Target, an archaeal DUF4314 domain-containing protein: MLEDLVGKRIKLLDMKNELSFGKTLKRGDIGTVVDVNKVNLPPKPFTQIWVKFDNGNFIALLMGEDRFEIL

Starting design, a 93-residue minibinder: SRVIGIQIRASDDGTGFISLPLKDPDSFPDGPGAPITFGWVPGEKPSIENADFLTEEALAEILALFDEYADRLDDEAAVAELAEKIAAVIDAQ

This is the structural model for those sequences.
Amino acid sequence: MLEDLVGKRIKLLDMKNELSFGKTLKRGDIGTVVDVNKVNLPPKPFTQIWVKFDNGNFIALLMGEDRFEIL
Amino acid sequence: SRVIGIQIRASDDGTGFISLPLKDPDSFPDGPGAPITFGWVPGEKPSIENADFLTEEALAEILALFDEYADRLDDEAAVAELAEKIAAVIDAQ
Repeated sequence: MLEDLVGKRIKLLDMKNELSFGKTLKRGDIGTVVDVNKVNLPPKPFTQIWVKFDNGNFIALLMGEDRFEIL
Repeated sequence: SRVIGIQIRASDDGTGFISLPLKDPDSFPDGPGAPITFGWVPGEKPSIENADFLTEEALAEILALFDEYADRLDDEAAVAELAEKIAAVIDAQ
């Protein structure tokens, strides 16, 4: 189910934090999911959805926190 | 540069994480084949996933940065600043 996201195009709807190496992310930015990674570290396990955005940003969305639309 | 992205979380209770994907020329282009992730709870040293990439010197610098920021790990702006410094250490090794 989550693994089915790899390769899909998504549109960013809402994100708790934004970090850019020269670019900012905003609502409506589009990218391609490149990996789904489960991290088992404190404080609790979480799932990252790694997205290569068309504007050059590469950042993870947190499943259950950040919001996106599958295109 | 080797760090190609970043994700952070800073919670009001002082827990959080920093995740830094690295470029790997031998794997899926731009994929996070080896993201380094630092996770913490208040009062404890960070736990690190996929630390094999880090030199001994880089790890020491990163742990010193966590000591410097220890009282501000509940502050999202401070954690973002910390993450950028960690990324710079990784890119310099």

The site spans the target's strands and adjoining loops. It offers aromatic surface at Phe46, Trp50 and Phe58, a largely hydrophobic stretch from Val39 to Pro43, and acidic side chains at Asp35, Glu65 and Asp66. The binder meets it mainly with four strands. Every structure and binding change here is computed, and none is measured. Each candidate makes replacements in the incumbent, the best binder so far.

## Candidate 1

The sequence containing I4K+P21E+F38D is predicted to bind more loosely. In the incumbent, Ile4 and Pro21 rest against target Phe58, and Pro21 also meets target Trp50. The candidate has no reliable placement. Charges may suit this aromatic patch poorly in these forms, but no replacement is isolated.

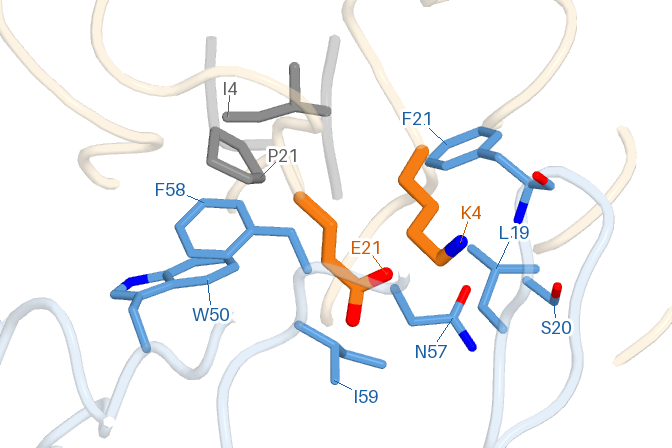
P21E and I4K laid onto the incumbent's pose near target Trp50 and Phe58, with old side chains gray, new ones orange and target residues blue. In every panel, a dashed line is a polar contact in that particular model; the discussion ignores those that don't recur across predictions.

## Candidate 2

Q7M+G16W+P32V+E76Q leaves predicted binding on par with the incumbent. Met7 gives up the glutamine's hydrogen bonds to target Gln48 and the Ala60 backbone for packing in the same area. Val32 keeps target Phe58, Gln76 reaches target Leu19, and Trp16 finds no lasting partner. Gains and losses may cancel.

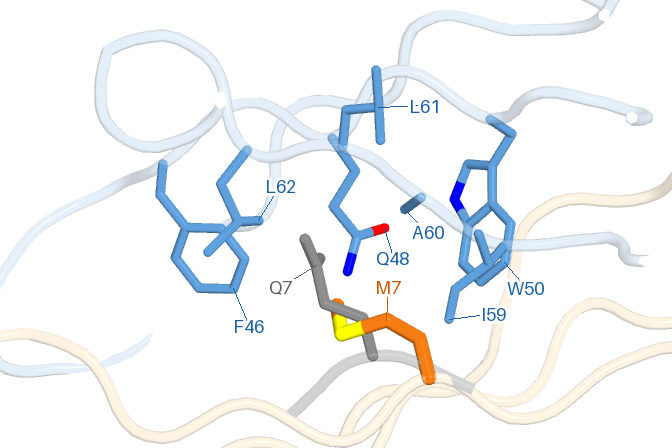
Q7M beside target Gln48, Trp50, Ile59 and Ala60.

## Candidate 3

With E49Q, predicted affinity rises. Glu49, on the fourth strand, only leans on target Leu41. Gln49 keeps that contact, adds target Val39, and hydrogen-bonds to the target backbone at Lys38 and Asn40. An amide can donate hydrogen bonds where a carboxylate cannot, which probably explains the gain. This becomes the incumbent.

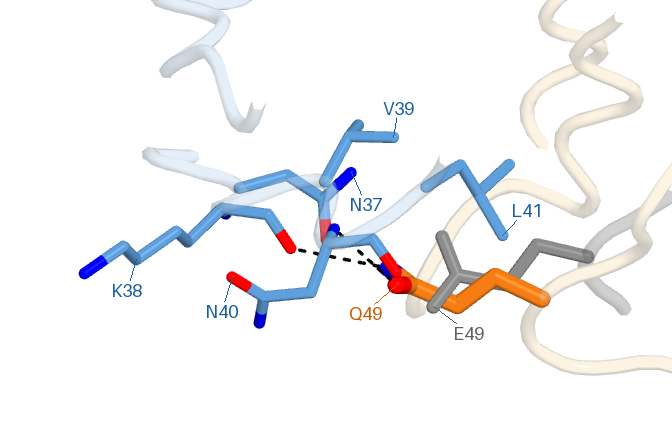
E49Q beside target Lys38, Val39, Asn40 and Leu41.

## Candidate 4

V3T+R9K+Q49H+E76P strongly disfavors modelled binding, and the pose is uncertain. The set removes Gln49's amide and alters Arg9, which forms salt bridges with target Glu18 and Glu65. It also puts proline in the binder's second helix, where Glu76 touches target Leu19. Any of these could contribute.

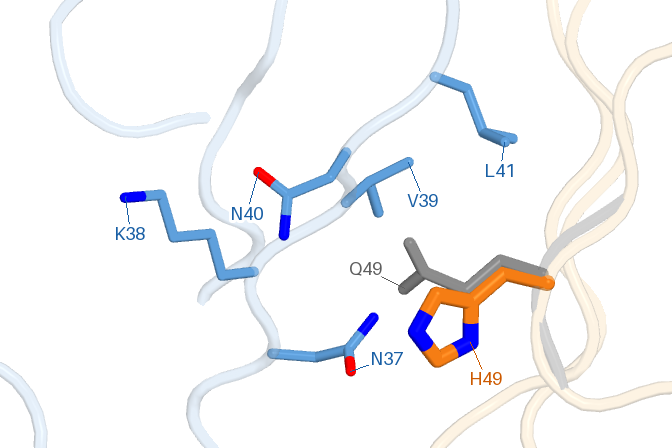
Q49H laid onto the incumbent's pose near target Lys38 to Leu41.

## Candidate 5

The sequence containing I6A+W40F+E76P is predicted to bind more loosely, with no dependable pose. Binder Ile6 and Trp40 only graze the target, so their contacts explain little. Smaller side chains there, or proline in the helix, might unsettle the binder's fold.

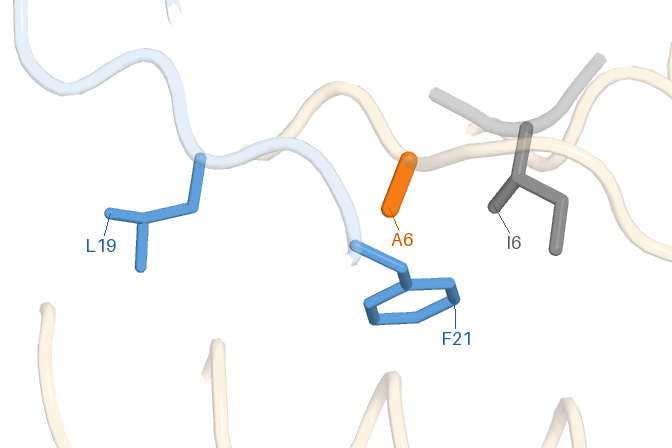
I6A with target Leu19 and Phe21.

## Candidate 6

I4E+W40R+E76P+D91R is expected to make the binder far inferior to the incumbent, and its placement is unresolved. A charge replaces the binder's Ile4 beside target Phe58. Candidates 4 and 5 also carry E76P, which makes the proline suspect without isolating it.

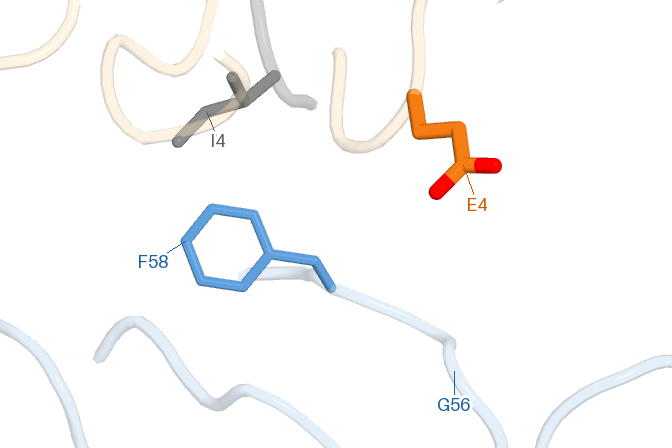
I4E laid onto the incumbent's pose near target Gly56 and Phe58.

## Candidate 7

With I4M+Q7K+F17A+S47E, predicted affinity falls. Met4 keeps target Phe58 and Glu47 meets target Pro42. Lys7 gains a salt bridge to target Asp66 but loses the hydrogen bond to target Gln48. Ala17 still touches target Phe46 but no longer reaches Leu62. The new charge pair apparently does not offset the losses.

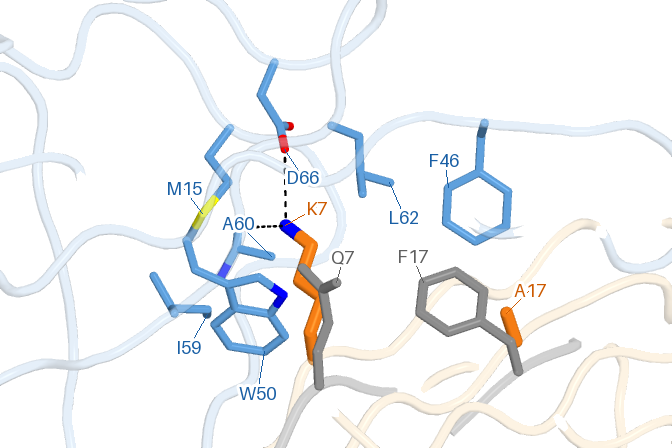
Q7K and F17A among target Phe46, Ala60, Leu62 and Asp66.

## Candidate 8

Q49L disfavors modelled binding and leaves the pose in doubt. Leucine is close to glutamine in size but cannot hydrogen-bond through its side chain to the target backbone at Lys38 and Asn40. Hydrophobic bulk alone seems insufficient here.

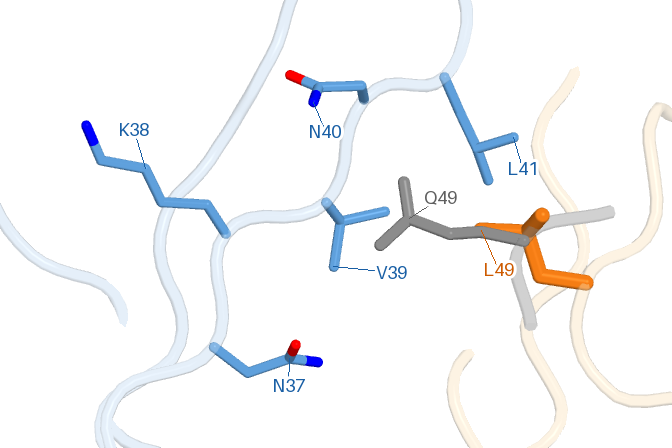
Q49L near target Lys38 to Leu41.

## Candidate 9

The sequence containing Q7Y+P32E+P35L+Q49L is predicted to bind far more loosely, without a trustworthy pose. Besides the already unfavorable Leu49, it enlarges position 7 and removes the binder's loop prolines that rest on target Phe58 and Trp50. Their separate effects are unknown.

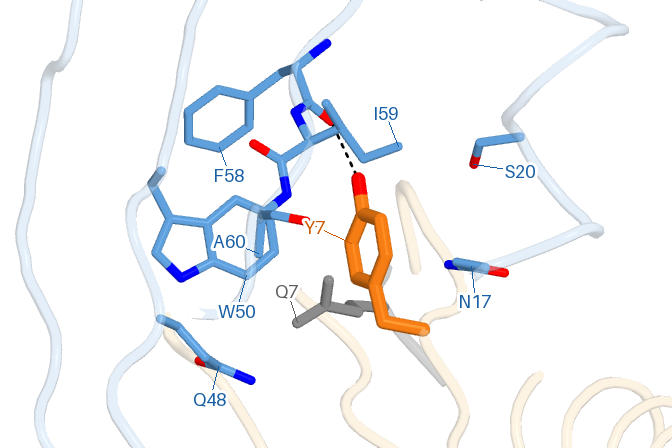
Q7Y near target Gln48, Trp50 and Ala60.

## Candidate 10

Q49A is predicted to bind less well than the incumbent. Ala49 still touches target Leu41 but loses target Val39 and the backbone hydrogen bonds. Together with the glutamate and leucine results, this points to the amide as the useful feature.

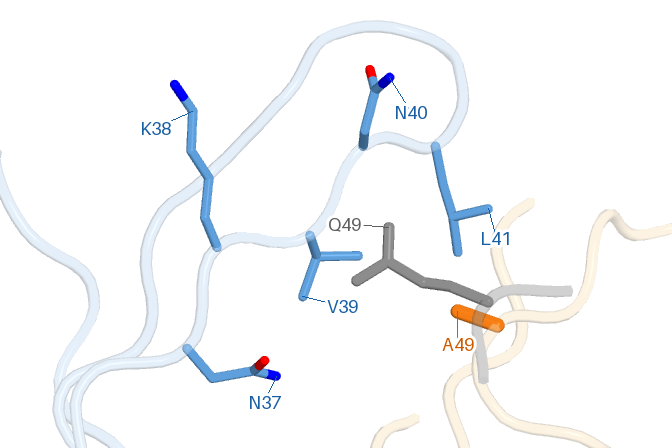
Q49A beside target Val39, Asn40 and Leu41.

## Candidate 11

With F17Y+D30Y+Q49M, predicted affinity drops sharply and no clear pose emerges. Tyr17 adds a hydroxyl where the binder meets target Phe46 and Leu62, while position 30 has no lasting target partner in the incumbent. Met49 lacks the amide, a plausible but unisolated cause.

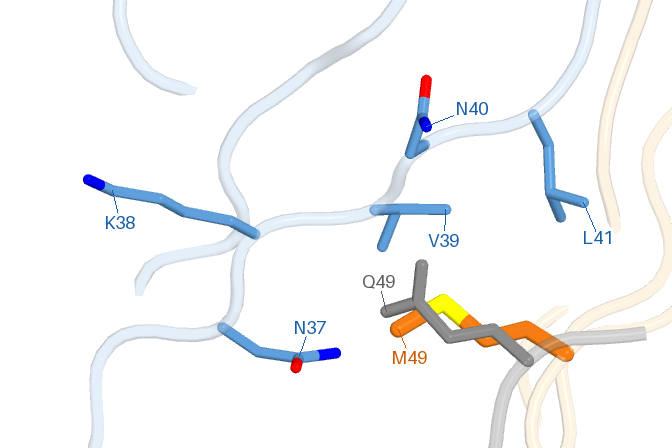
Q49M near target Lys38 to Leu41.

## Candidate 12

P21R has a neutral influence on modelled binding. Arg21 keeps the proline's contacts with target Trp50 and Phe58 and adds a salt bridge to target Asp35. However, binder Pro32 loses target Val34 and Phe58, and binder Arg9 loses target Glu18, perhaps cancelling the gain. The incumbent stays.

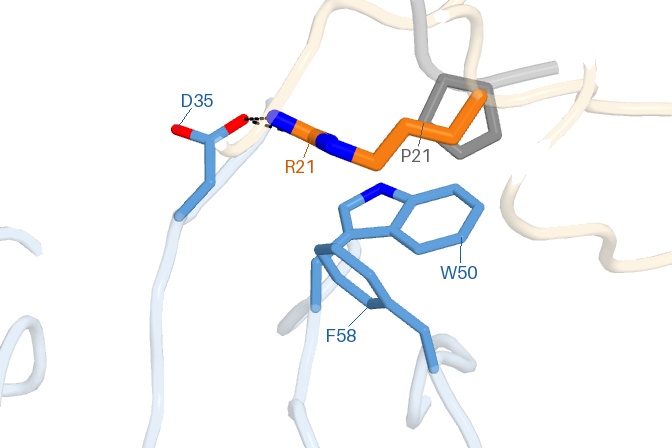
P21R with target Asp35, Trp50 and Phe58.

## Candidate 13

The sequence containing S19A+A34P+I48V is predicted to bind far more loosely, and its pose is unreliable. The binder's Ser19 hydroxyl, which bonds to target Gln48, is removed. Its Ala34 and Ile48 have little or no target contact in the incumbent, so contacts cannot readily explain so large a drop.

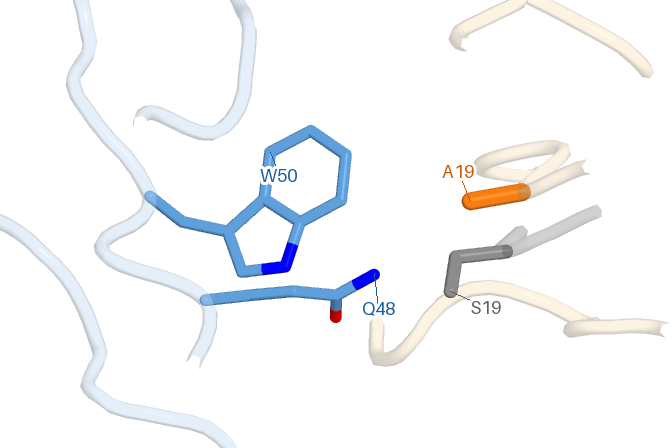
S19A near target Gln48 and Trp50.

## Candidate 14

S47Q leaves computed binding level with the incumbent. Binder Ser47 brushes target Leu41 and Pro42, and the longer glutamine settles against Pro42. This peripheral contact seems to add little.

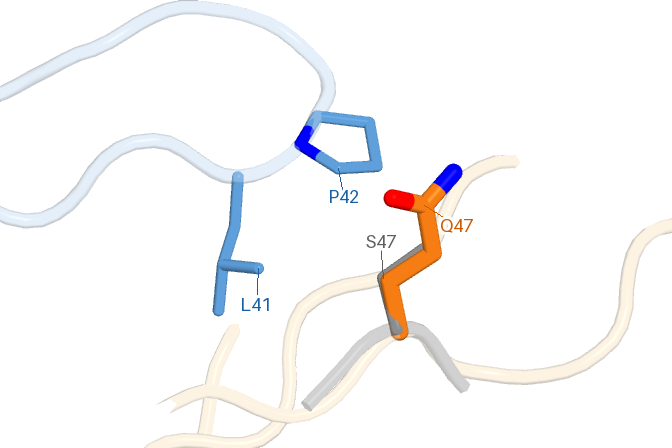
S47Q beside target Leu41 and Pro42.

## Candidate 15

With S47L+Q49L+E76H, predicted affinity falls and the placement is uncertain. Q49L is unfavorable alone. Neither leucine near target Pro42 nor histidine at the position facing target Leu19 rescues it.

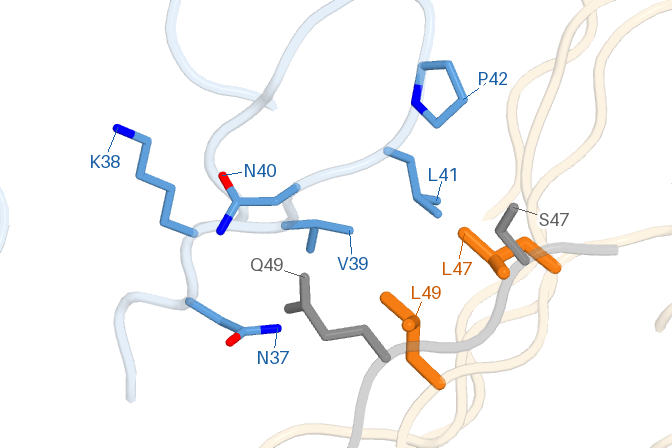
Q49L and S47L near target Lys38 to Pro42.

## Candidate 16

D30I makes no appreciable difference to modelled binding. Neither side chain holds a contact with the target, which probably explains why this binder loop position tolerates the change.

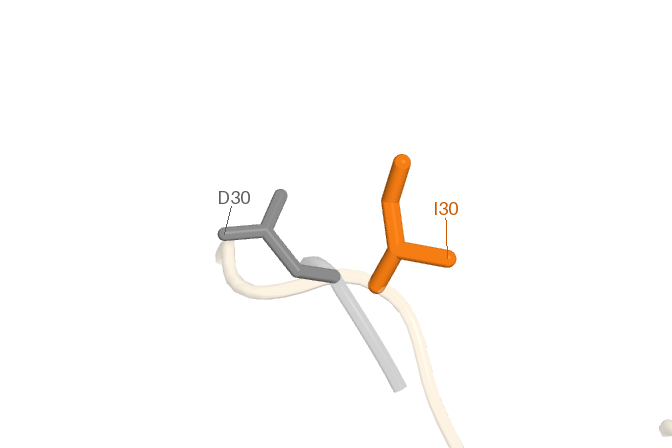
D30I, with no target residue close enough to be drawn.

## Candidate 17

The sequence containing I8P+S11Y+F17Q+P21R is predicted to bind more tightly. Tyr11 lies against target Glu65 and hydrogen-bonds to it, where serine had no steady partner. Arg21 again pairs with target Asp35, Gln17 keeps target Phe46 but loses Leu62, and Pro8 stays off the target. Binder Arg9 gains a salt bridge to target Asp66.

P21R is neutral alone, so the gain presumably needs the other replacements, with Tyr11 a plausible contributor. All four pass into the new incumbent.

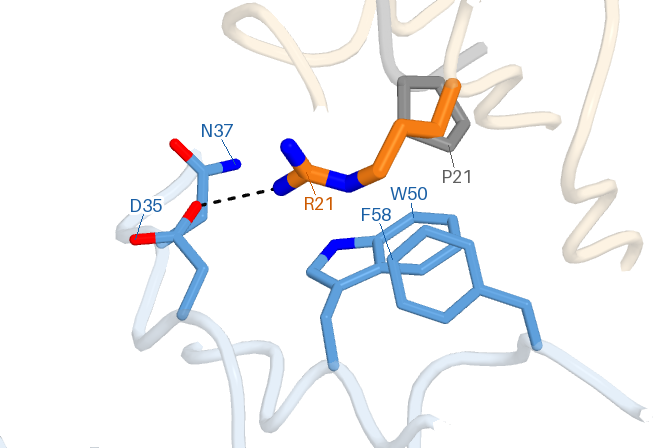
P21R with target Asp35, Asn37, Trp50 and Phe58.

## Candidate 18

I6L is expected to bind on par with the incumbent. Ile6 skims target Phe58 and Ile59, and leucine extends that faint contact to target Trp50 and Ala60. Neither engages firmly, and Ile6 is retained.

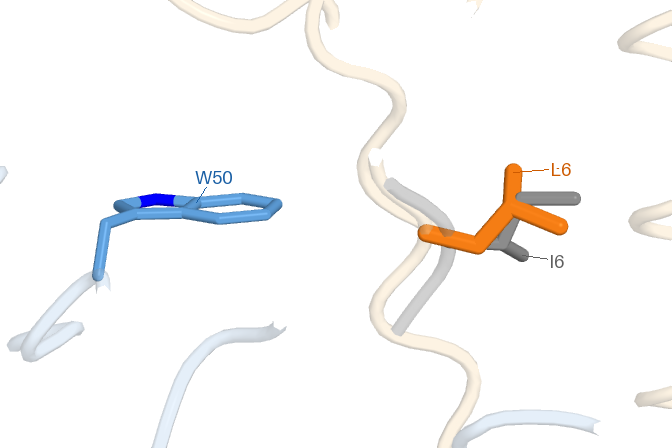
I6L near target Trp50.

## Candidate 19

With Q7A+S19A+G39V, predicted affinity rises. Binder Val39 fits against target Leu41 and Phe46, adding hydrophobic surface that glycine lacks. Ala7 keeps target Ala60, whose backbone now hydrogen-bonds to binder Arg9 instead of Gln7. Ala19 loses the bond to target Gln48 but stays on Trp50, and binder Gln17 reaches target Leu62.

Closer packing may outweigh the lost polar contacts, though no replacement is isolated. S19A also appears in candidate 13, so it cannot be ruled out on that result alone. All three are kept.

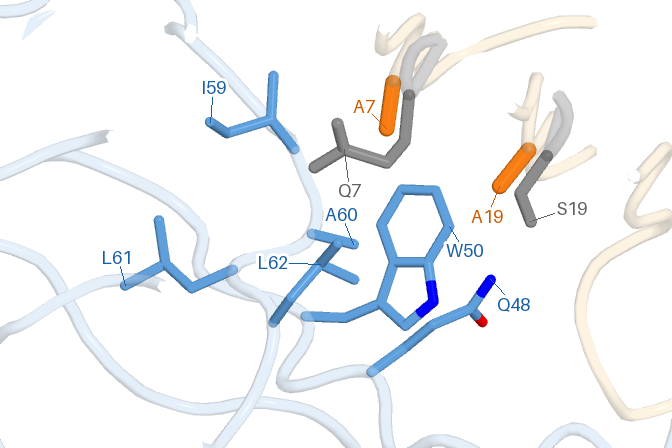
Q7A and S19A near target Gln48, Trp50 and Ala60.

## The resulting design

Candidate 19 is the best overall, with a confidently modelled interface and far better predicted binding than the start. It carries Q7A+I8P+S11Y+F17Q+S19A+P21R+G39V+E49Q.

Final sequence: SRVIGIAPRAYDDGTGQIALRLKDPDSFPDGPGAPITFVWVPGEKPSIQNADFLTEEALAEILALFDEYADRLDDEAAVAELAEKIAAVIDAQ

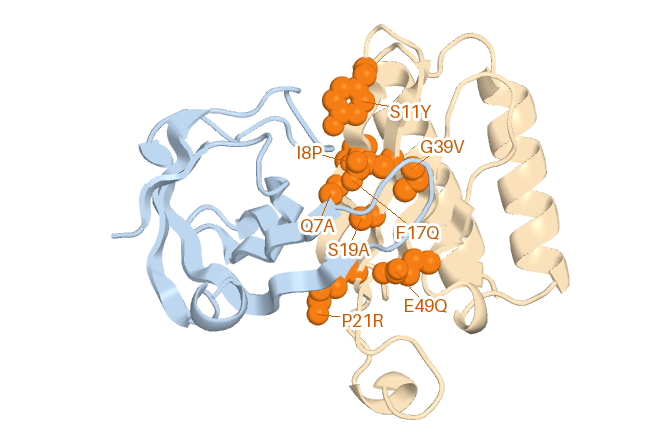
The whole final complex, with the target pale blue, the binder pale orange and side chains that differ from the start as orange spheres.

## What the target wants

The predictions most clearly favor glutamine at binder position 49, where an amide can bond to the target backbone at Lys38 and Asn40. Glutamate, leucine and alanine each fare worse.

The other preferences come from combinations and retained contacts. The target's acidic residues are met by the binder's Arg9 at Glu65 and Asp66, Tyr11 at Glu65, and Arg21 at Asp35. Its hydrophobic surface takes the binder's Ile4 on Phe58, Ala19 and Pro35 on Trp50, Val39 on Leu41 and Phe46, and Gln17 across Phe46 and Leu62. A small side chain suffices at binder position 7, while the single replacements at 6, 30 and 47 change little.

The predictions argue against removing the amide at 49. More tentatively, they disfavor a charge at binder position 4 and proline at 76, where glutamate hydrogen-bonds to the target backbone at Glu18 and Leu19 in the final model.